Engineer: The target is a permuted papain-like amidase of the YaeF/YiiX, C92 family, from Bacillaceae.

Its sequence: MERHFNVWQENEWVKIKQITDLPFNRYDIYVNDELEATYYRGNSIYIYIGNRRKVNRITIIGFYHFNGVPMGWLEPYQFMTSRDQQERDFLPGDILVASDNVVEFFTGYVGHSAIVVDGTNVIEARGGTPTIQKDSIQQFLEKHPHHAQFRPKSLEMGKAAAAYAENYLRDYQEKVSNGEDKPLFSMKLTQSLEDPWEYIYCSKLVWLSYYYGANYKLENDYLWISPEDLYTNLKENDAFINVYQHEEVEFKVNT

The starting 65-residue minibinder: SLTKEQLFNEIRKALYYAEPYDIEVIIDNLGDQDIIDRLLEEFGGKIEYIVELVNGIDVYTFRKA

In silico complex, binder last:
């Protein structure tokens, strides 16, 4: 997506600067869906967000004319309070489990999970191409603000799980590069979770990483492991610490 | 060892996760028309399925239409 604004947080302030030549003549700034301010120059916009919420949504609407037609351009952003952002760390093996996806329009149930492999990255299984990829933690947090973070009490267990995920990604990339059979992004309910290469999905990659990498079997309820199963079981698991918990995590399909 | 209701709910949950991703939900030897009918009713024609005989096993594949 093309961006016309550079937007960043400094302490309790959000700063906004136009970085393209699109001739905006008015800028409306929304904080948490309420109009906060209107500006007529885009080179120095400062919005105080303070301690309103842990996560604050900033929406910028720039107005311009194209061939005489009034137009609006919308850019959404999300920021944590500066204290929460500064105090949060990520270690290899941390499990991120989310109940949301901010790009979803019609469902209240979109679960996802990923494994942290270093202080800035996760490895995840997603629909589409490529199926397995390394993504930034920041991208996960922006897409999935309603999430929890679980850390193994044994740091060596976390490192081992993360190492497996790294090796899995490498082996996946080799399969793709060589034109070999690669895992299908699908849920085969009668297949053992222990089969790493026929089928894959987000929470199964996490399960495999612990099972093979750390010699640790995460519980699942029945045939497969959902993000909900992972979340519920990790909250009650003495081998893990819940190091971050968004208050709005909710899985709406309960059985 | 799963009850019929437990099996239905596992398939149902997987199908909710398949939306908005076009993820296939695959199960061997399902063989229960009541489960199939209930899934088709709940998803209102937004899912479809096929049955294939693979190495002597009936393989059911569900996906979003």
């Amino acid at each position: 997506m093309e961006r016309h604004f550079n937007v960043w947080q400094e302490n309790e302030w959000v700063k906004i600067k136009q970085i393209t030549d699109l001739p905006f003549n008015r800028y409306d700034i929304y904080v948490n869906d309420e109009l906060e301010a209107t500006y007529y120059r885009g080179n120095s916009i400062y919005i105080y967000i303070g301690n309103r919420r842990k996560v604050n949504r900033i929406t910028i609407i720039g107005f311009y004319h194209f061939n005489g037609v009034p137009m609006g351009w919308l850019e959404p952003y999300q920021f944590m309070t500066s204290r929460d952002q500064q105090e949060r760390d990520f270690l290899p093996g941390d499990i991120l489990v989310a109940s949301d996806n901010v790009v979803e329009f019609f469902t209240g149930y979109v679960g996802h999970s990923a494994i942290v492999v270093d202080g800035t990255n996760v490895i995840e299984a997603r629909g589409g191409t490529p199926t397995i990829q390394k993504d930034s933690i920041q991208q996960f947090l922006e897409k999935h603000p309603h999430h929890a973070q679980f850390r193994p009490k044994s740091l060596e267990m976390g490192k081992a799980a993360a190492a497996y995920a790294e090796n899995y990604l490498r082996d996946y990339q080799e399969k793709v590069s060589n034109g070999e059979d690669k895992p299908l992004f699908s849920m085969k309910l009668t297949q053992s979770l222990e089969d790493p290469w026929e089928y894959i999905y987000c929470s199964k990659l996490v399960w495999l990483s612990y099972y093979y990498g750390a010699n640790y079997k995460l519980e699942n309820d029945y045939l497969w492991i959902s993000p909900e199963d992972l979340y519920t079981n990790l909250k009650e698991n003495d081998a893990f610490i819940n190091v971050y918990q968004h208050e709005e995590v909710e899985f709406k399909v309960n059985t | 060892s799963l009850t019929k209701e437990q099996l239905f709910n596992e398939i149902r949950k997987a199908l909710y996760y398949a939306e908005p991703y076009d993820i296939e939900v695959i199960i061997d030897n399902l063989g229960d028309q009541d489960i199939i009918d209930r899934l088709l009713e709940e998803f209102g024609g937004k899912i479809e399925y096929i049955v294939e005989l693979v190495n002597g096993i009936d393989v059911y594949t569900f996906r979003k239409a």

Where does the binder sit?

Analyst: Its first helix lies against target Y222, L223, W224 and P227, while its first strand and the preceding loop follow the target loop from F185 to T190. The structures are computed, so every binding effect is a prediction rather than a measurement.

Engineer: Should I expect the binder edits I23H+D28T to boost binding?

Analyst: No, expect a decline. Binder I23 rests against target F185, S186 and M187, while D28 forms a salt bridge with target K188 and hydrogen bonds with T190. The variant cannot be placed reliably, but losing that charge pair may contribute.

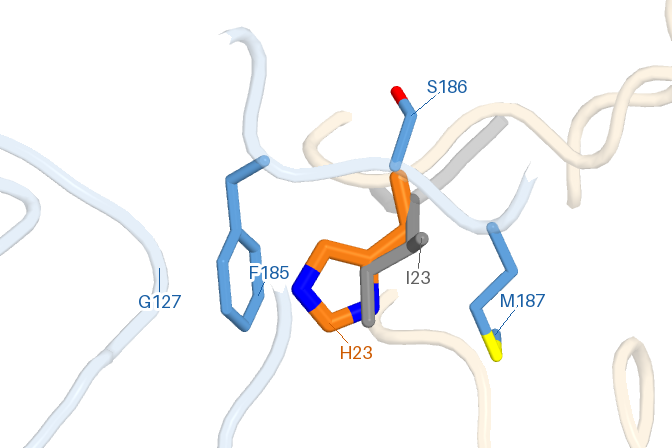
I23H overlaid on the earlier pose near target F185, S186 and M187, with the old side chain gray, the new orange and target residues blue. Only one of the repeated predictions is pictured each time, with dashes for its possible hydrogen bonds; the text follows the consensus of the predictions, so the two can differ.

Engineer: How does Y17F+E24D compare with the start in affinity?

Analyst: It is predicted to outperform it by far, and becomes the working design. In the first helix, F17 keeps target W224 and P227, leaves S226 and adds V110, M187 and C202. Binder Y21 gains a hydrogen bond to the backbone of target G111, and loop position 24 keeps its backbone bond to M187. Shedding a hydroxyl plausibly suits this nonpolar pocket, though the edits come together.

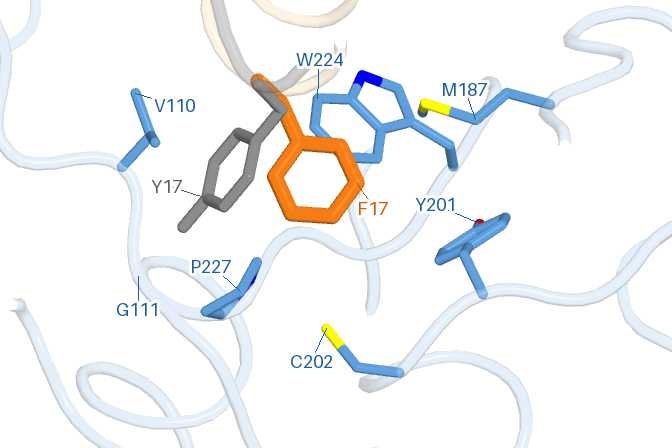
Y17F among target V110, M187, C202, W224 and P227.

Engineer: What does K13I+E42Q do to the strength of the complex?

Analyst: It weakens it greatly in the prediction, leaving no dependable pose. Binder K13 lies against target W224, whereas E42, in the second helix, only grazes T255. Losing lysine's long, charged chain is the likelier cause, but that is an inference.

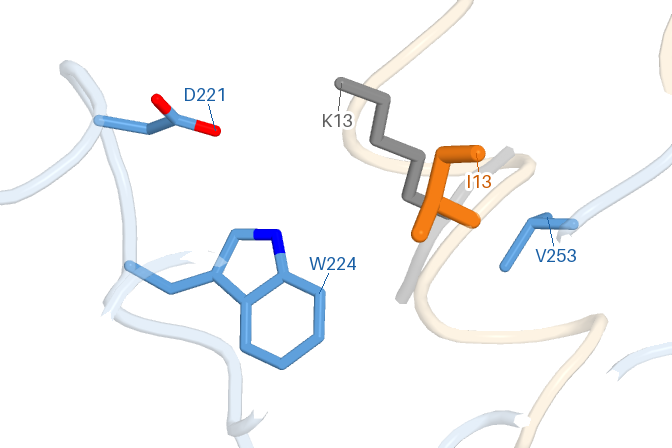
K13I overlaid on the earlier pose near target D221, W224 and V253.

Engineer: I only have budget for improvements. Does D24E+I27Y qualify?

Analyst: It doesn't; predicted binding falls sharply. Binder D24 bonds to target M187 through its backbone, and strand residue I27 touches target L189. Tyrosine may be too bulky there, though the variant's placement is too uncertain to tell.

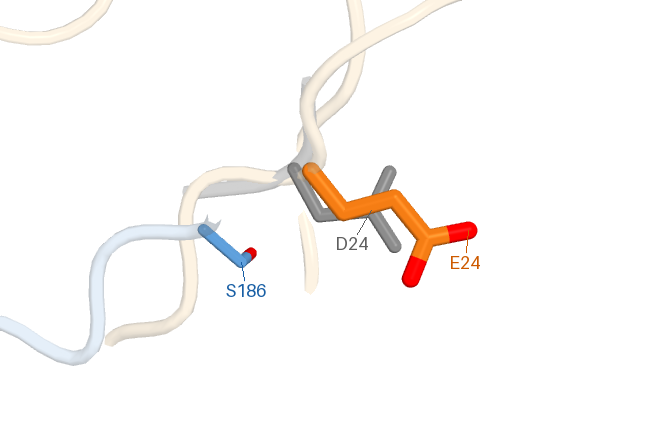
D24E overlaid on the earlier pose beside target S186.

Engineer: K13V+Y16T: good idea or bad idea for binding?

Analyst: Bad idea; modeled binding drops. Binder V13 still touches target W224, but T16 loses the tyrosine's contacts with V253 and T255. Helix neighbors E10, I11 and A14 lose contacts too, suggesting that the shorter pair seats the helix less well.

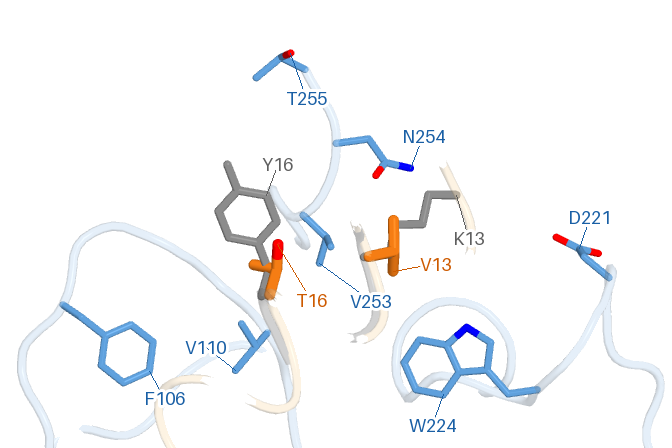
K13V+Y16T near target W224, V253 and T255.

Engineer: Should I expect D24Y+E42L to boost binding?

Analyst: No, expect a steep decline. No reliable pose emerges, and the old contacts don't explain why: binder D24 holds target M187 only by its backbone, and E42 hardly reaches T255.

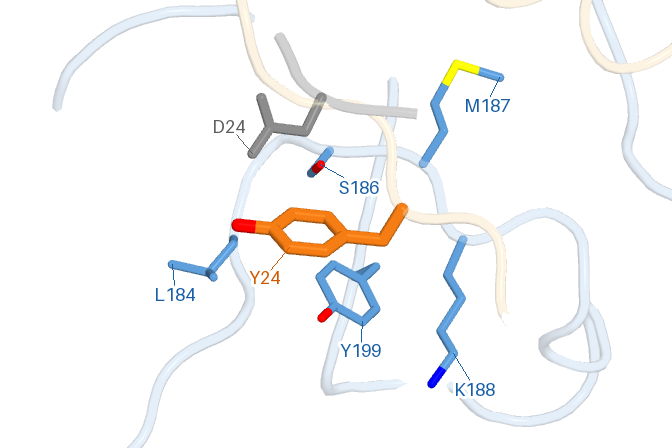
D24Y overlaid on the earlier pose near target S186, M187 and K188.

Engineer: How does Y16I+E19I compare with the working design?

Analyst: It outperforms it in predicted affinity, and both helix edits carry forward. Binder I16 keeps target V253 and trades T255 for F106, while position 19 goes from brushing F106 to brushing E104. A better hydrophobic fit may outweigh binder E10's lost backbone bond to target W224, though neither edit is isolated.

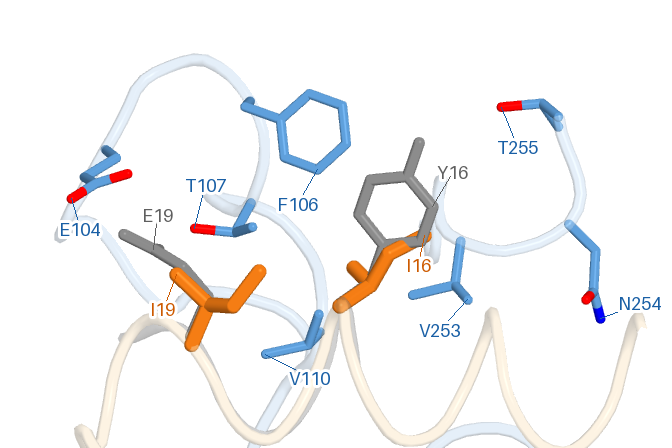
Y16I+E19I near target E104, F106, V253 and T255.

Engineer: What does F17W+I27W do to the complex?

Analyst: It is predicted to weaken it. Binder W17 adds target Y201 and a hydrogen bond to G111, and W27 reaches beyond L189 to T190 and L223. However, binder Q6 leaves target Y222 and E10 loses its bond to L223, so the larger rings may displace the helix.

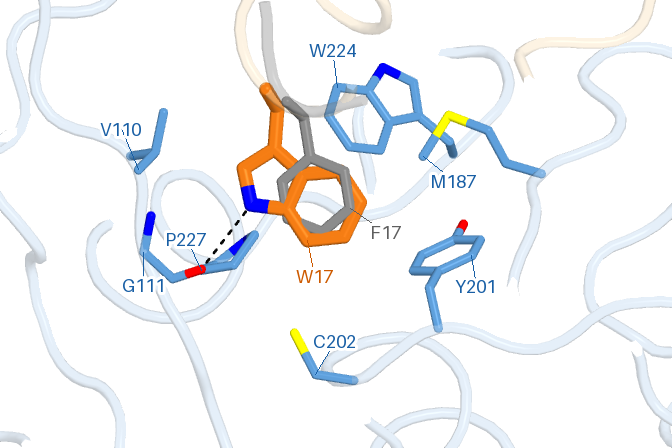
F17W among target G111, M187, Y201 and W224.

Engineer: Does F43W earn a place in my budget?

Analyst: It doesn't; computed binding goes down. Either ring on the second helix meets target F106, but binder P20 loses target V103 and Y21 loses F185. The extra bulk seems to disturb the fit without finding a new partner.

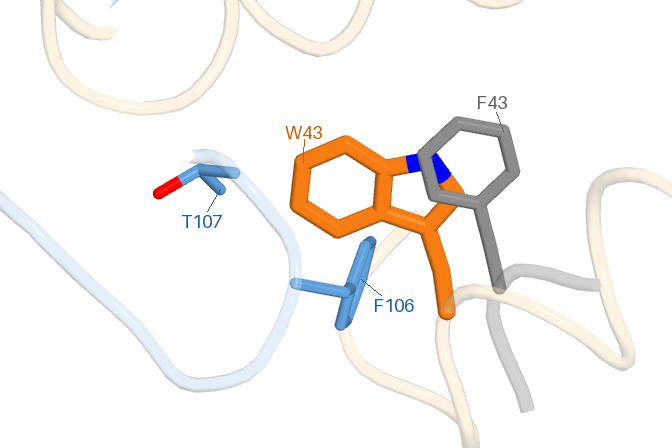
F43W beside target F106 and T107.

Engineer: I16Y+F17M: good idea or bad?

Analyst: Bad idea; expected binding drops. Binder Y16 keeps target V253 but loses F106, and M17 gives up C202 and P227. Flexible methionine may fill the pocket less fully than a ring, though either edit could be responsible.

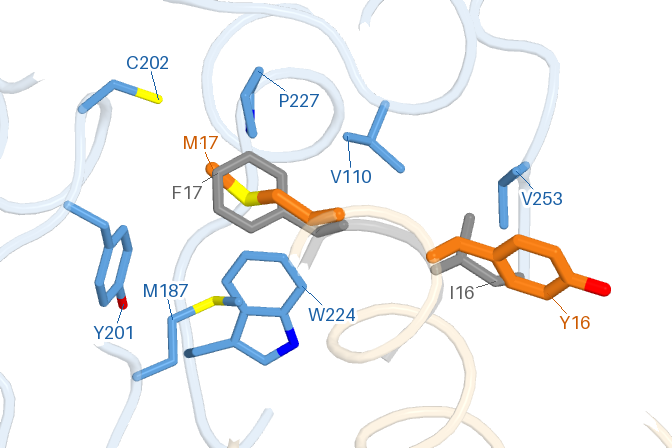
I16Y+F17M near target C202, W224, P227 and V253.

Engineer: Should I expect a boost from E10Y+I23W?

Analyst: No, expect a large decline. On the helix, Y10 trades packing against target L223 for L189 and W224. In the loop, W23 trades target S186 for M187 and Y201. Binder L2, Q6 and A14 all lose contacts, perhaps because the rings crowd the interface.

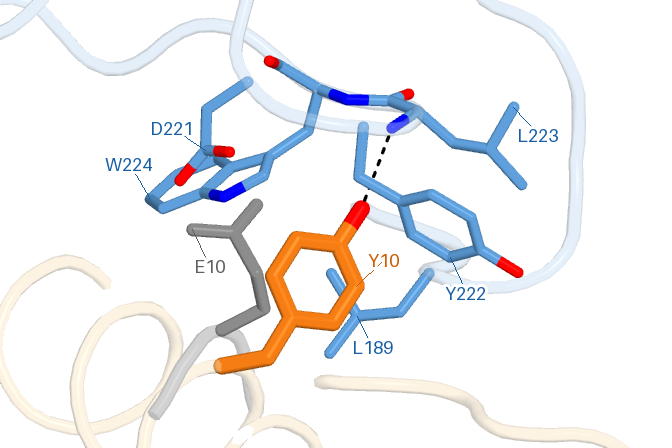
E10Y near target L189, Y222, L223 and W224.

Engineer: How does E10L+I11L compare in affinity?

Analyst: It is predicted to fall far short of the working design. Both helix leucines settle against target L189, which I11 only grazes, but position 10 loses its hydrogen bond to the L223 backbone, and binder Q6 leaves target Y222. Added hydrophobic contact apparently fails to compensate.

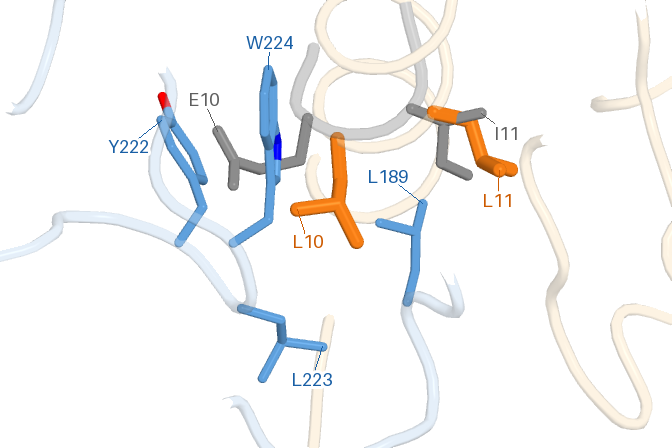
E10L+I11L near target L189, Y222 and L223.

Engineer: What does I23A do to the strength of the complex?

Analyst: It strengthens it greatly in the prediction, and joins the working design. Binder A23 keeps target F185 and releases S186, while F17 gains target Y201. This lone edit earns the credit, probably because a small loop residue lets the binder settle closer. That also fits the poorer variants carrying histidine or tryptophan here.

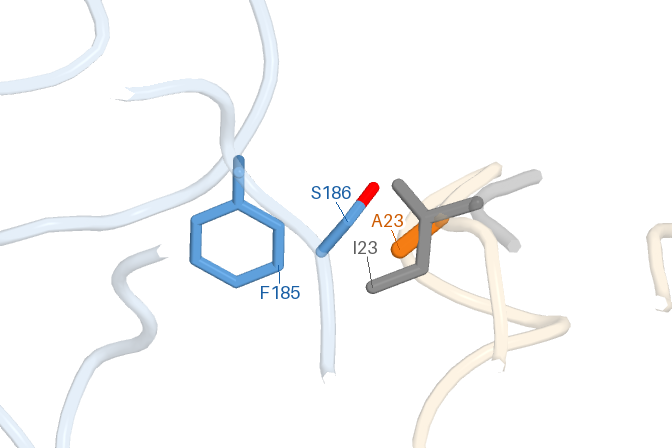
I23A beside target F185 and S186.

Engineer: Does V25F+D28S qualify as an improvement?

Analyst: It doesn't; modeled binding goes down sharply. On the strand, F25 adds target M187 to L189, but S28 loses the salt bridge to K188 and the hydrogen bonds to T190. Binder E10 and A14 lose contacts too. Both the missing charge and the added bulk could matter.

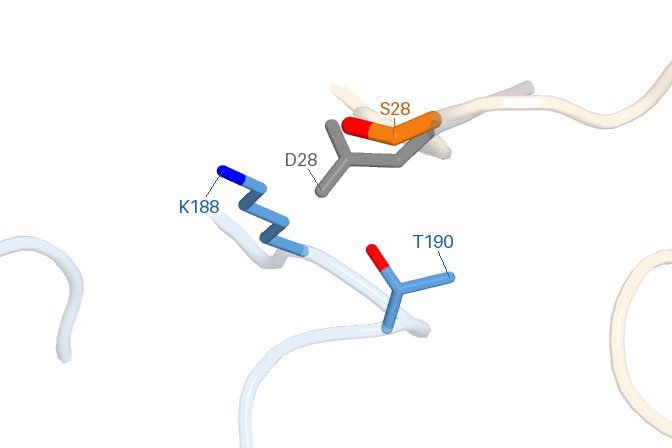
D28S beside target K188 and T190.

Engineer: D24E+I27L: good idea or bad?

Analyst: Neither, really. Predicted binding holds steady, so the working design stays. Binder E24 keeps the backbone bonds to target S186 and M187, and L27 keeps L189. This tolerance suggests that Y17F and I27Y drive the outcomes of their earlier pairings with position 24.

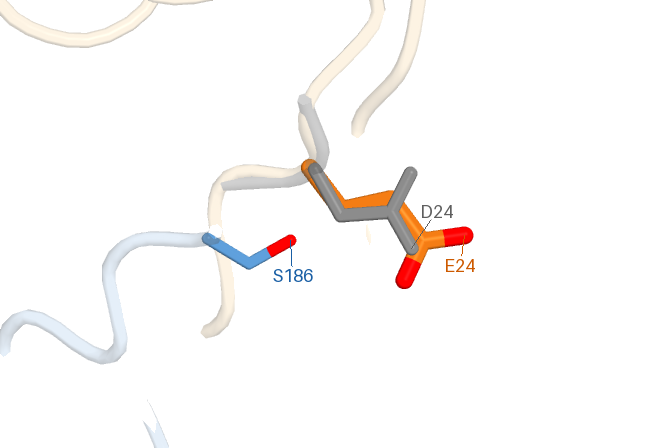
D24E beside target S186.

Engineer: Should I expect Y21L+I26G to boost binding?

Analyst: No, expect a severe decline, with no trustworthy pose. Helix residue Y21 bonds to target G111 and lies against R126 and F185, while I26 pairs with the M187 and L189 backbones and touches K188 and Y199. Leucine lacks the hydroxyl, and glycine may loosen the strand.

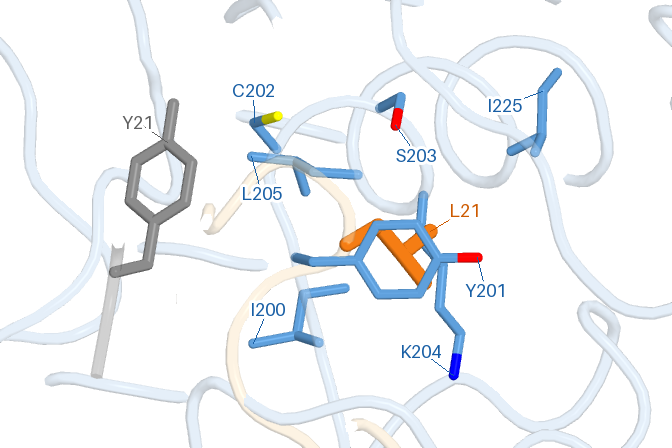
Y21L overlaid on the earlier pose near target Y201, C202 and S203.

Engineer: How does Q6W+K46F compare with the working design?

Analyst: It matches it closely in predicted affinity and is not kept. On the helix, W6 keeps target Y222 and adds L223, but binder L2 loses both, and K13 leaves target W224. Loop residue F46 meets target F105 as lysine does. Gains and losses may cancel.

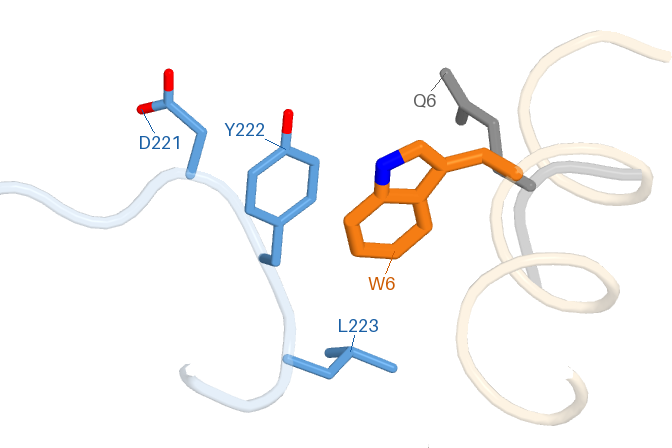
Q6W beside target Y222 and L223.

Engineer: What does A18Y+K64W do to the complex?

Analyst: It is expected to weaken it. Helix residue A18 scarcely reaches target M187, whereas Y18 engages F185, S186 and M187. Yet binder Y21 loses target G111 and R126, and K13 loses its salt bridge to D229, possibly through crowding. On the third strand, W64 gives up target F105.

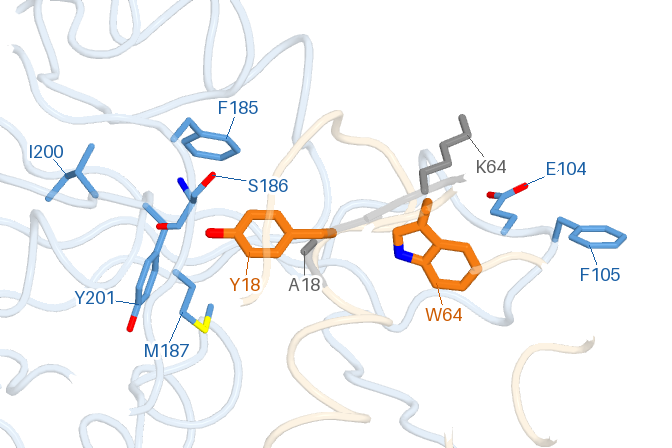
A18Y+K64W with target F105, F185, S186 and M187.

Engineer: Which design comes out best overall?

Analyst: The one carrying Y16I+Y17F+E19I+I23A+E24D. It has a confidently modeled interface and is predicted to bind far better than the start.

Its sequence: SLTKEQLFNEIRKALIFAIPYDADVIIDNLGDQDIIDRLLEEFGGKIEYIVELVNGIDVYTFRKA

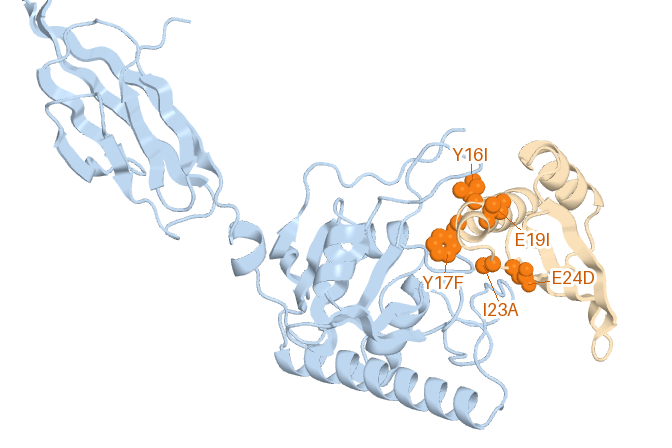
The whole final complex, with the target pale blue, the binder pale orange and side chains that differ from the start as orange spheres.

Engineer: What does this target want from a binder?

Analyst: On the first helix, the predictions favor phenylalanine at 17, in the pocket lined by target M187, Y201, C202, W224 and P227, and isoleucine at 16, against F106 and V253. In the following loop, they favor a small alanine at 23, beside target F185.

They also favor keeping the binder's polar contacts: E10 with target L223, K13 with D229, Y21 with G111, and D28 with K188 and T190. The strand does best with aliphatic residues at 25 to 27 and its backbone paired to target M187 and L189. Position 24 accepts either acidic residue.

Much of this rests on paired edits, but the predictions discourage removing those polar groups, putting glycine in the strand, or adding larger rings at binder positions 17, 18, 23, 25, 27 and 43. On this surface, bulk that gains contacts locally often costs others elsewhere.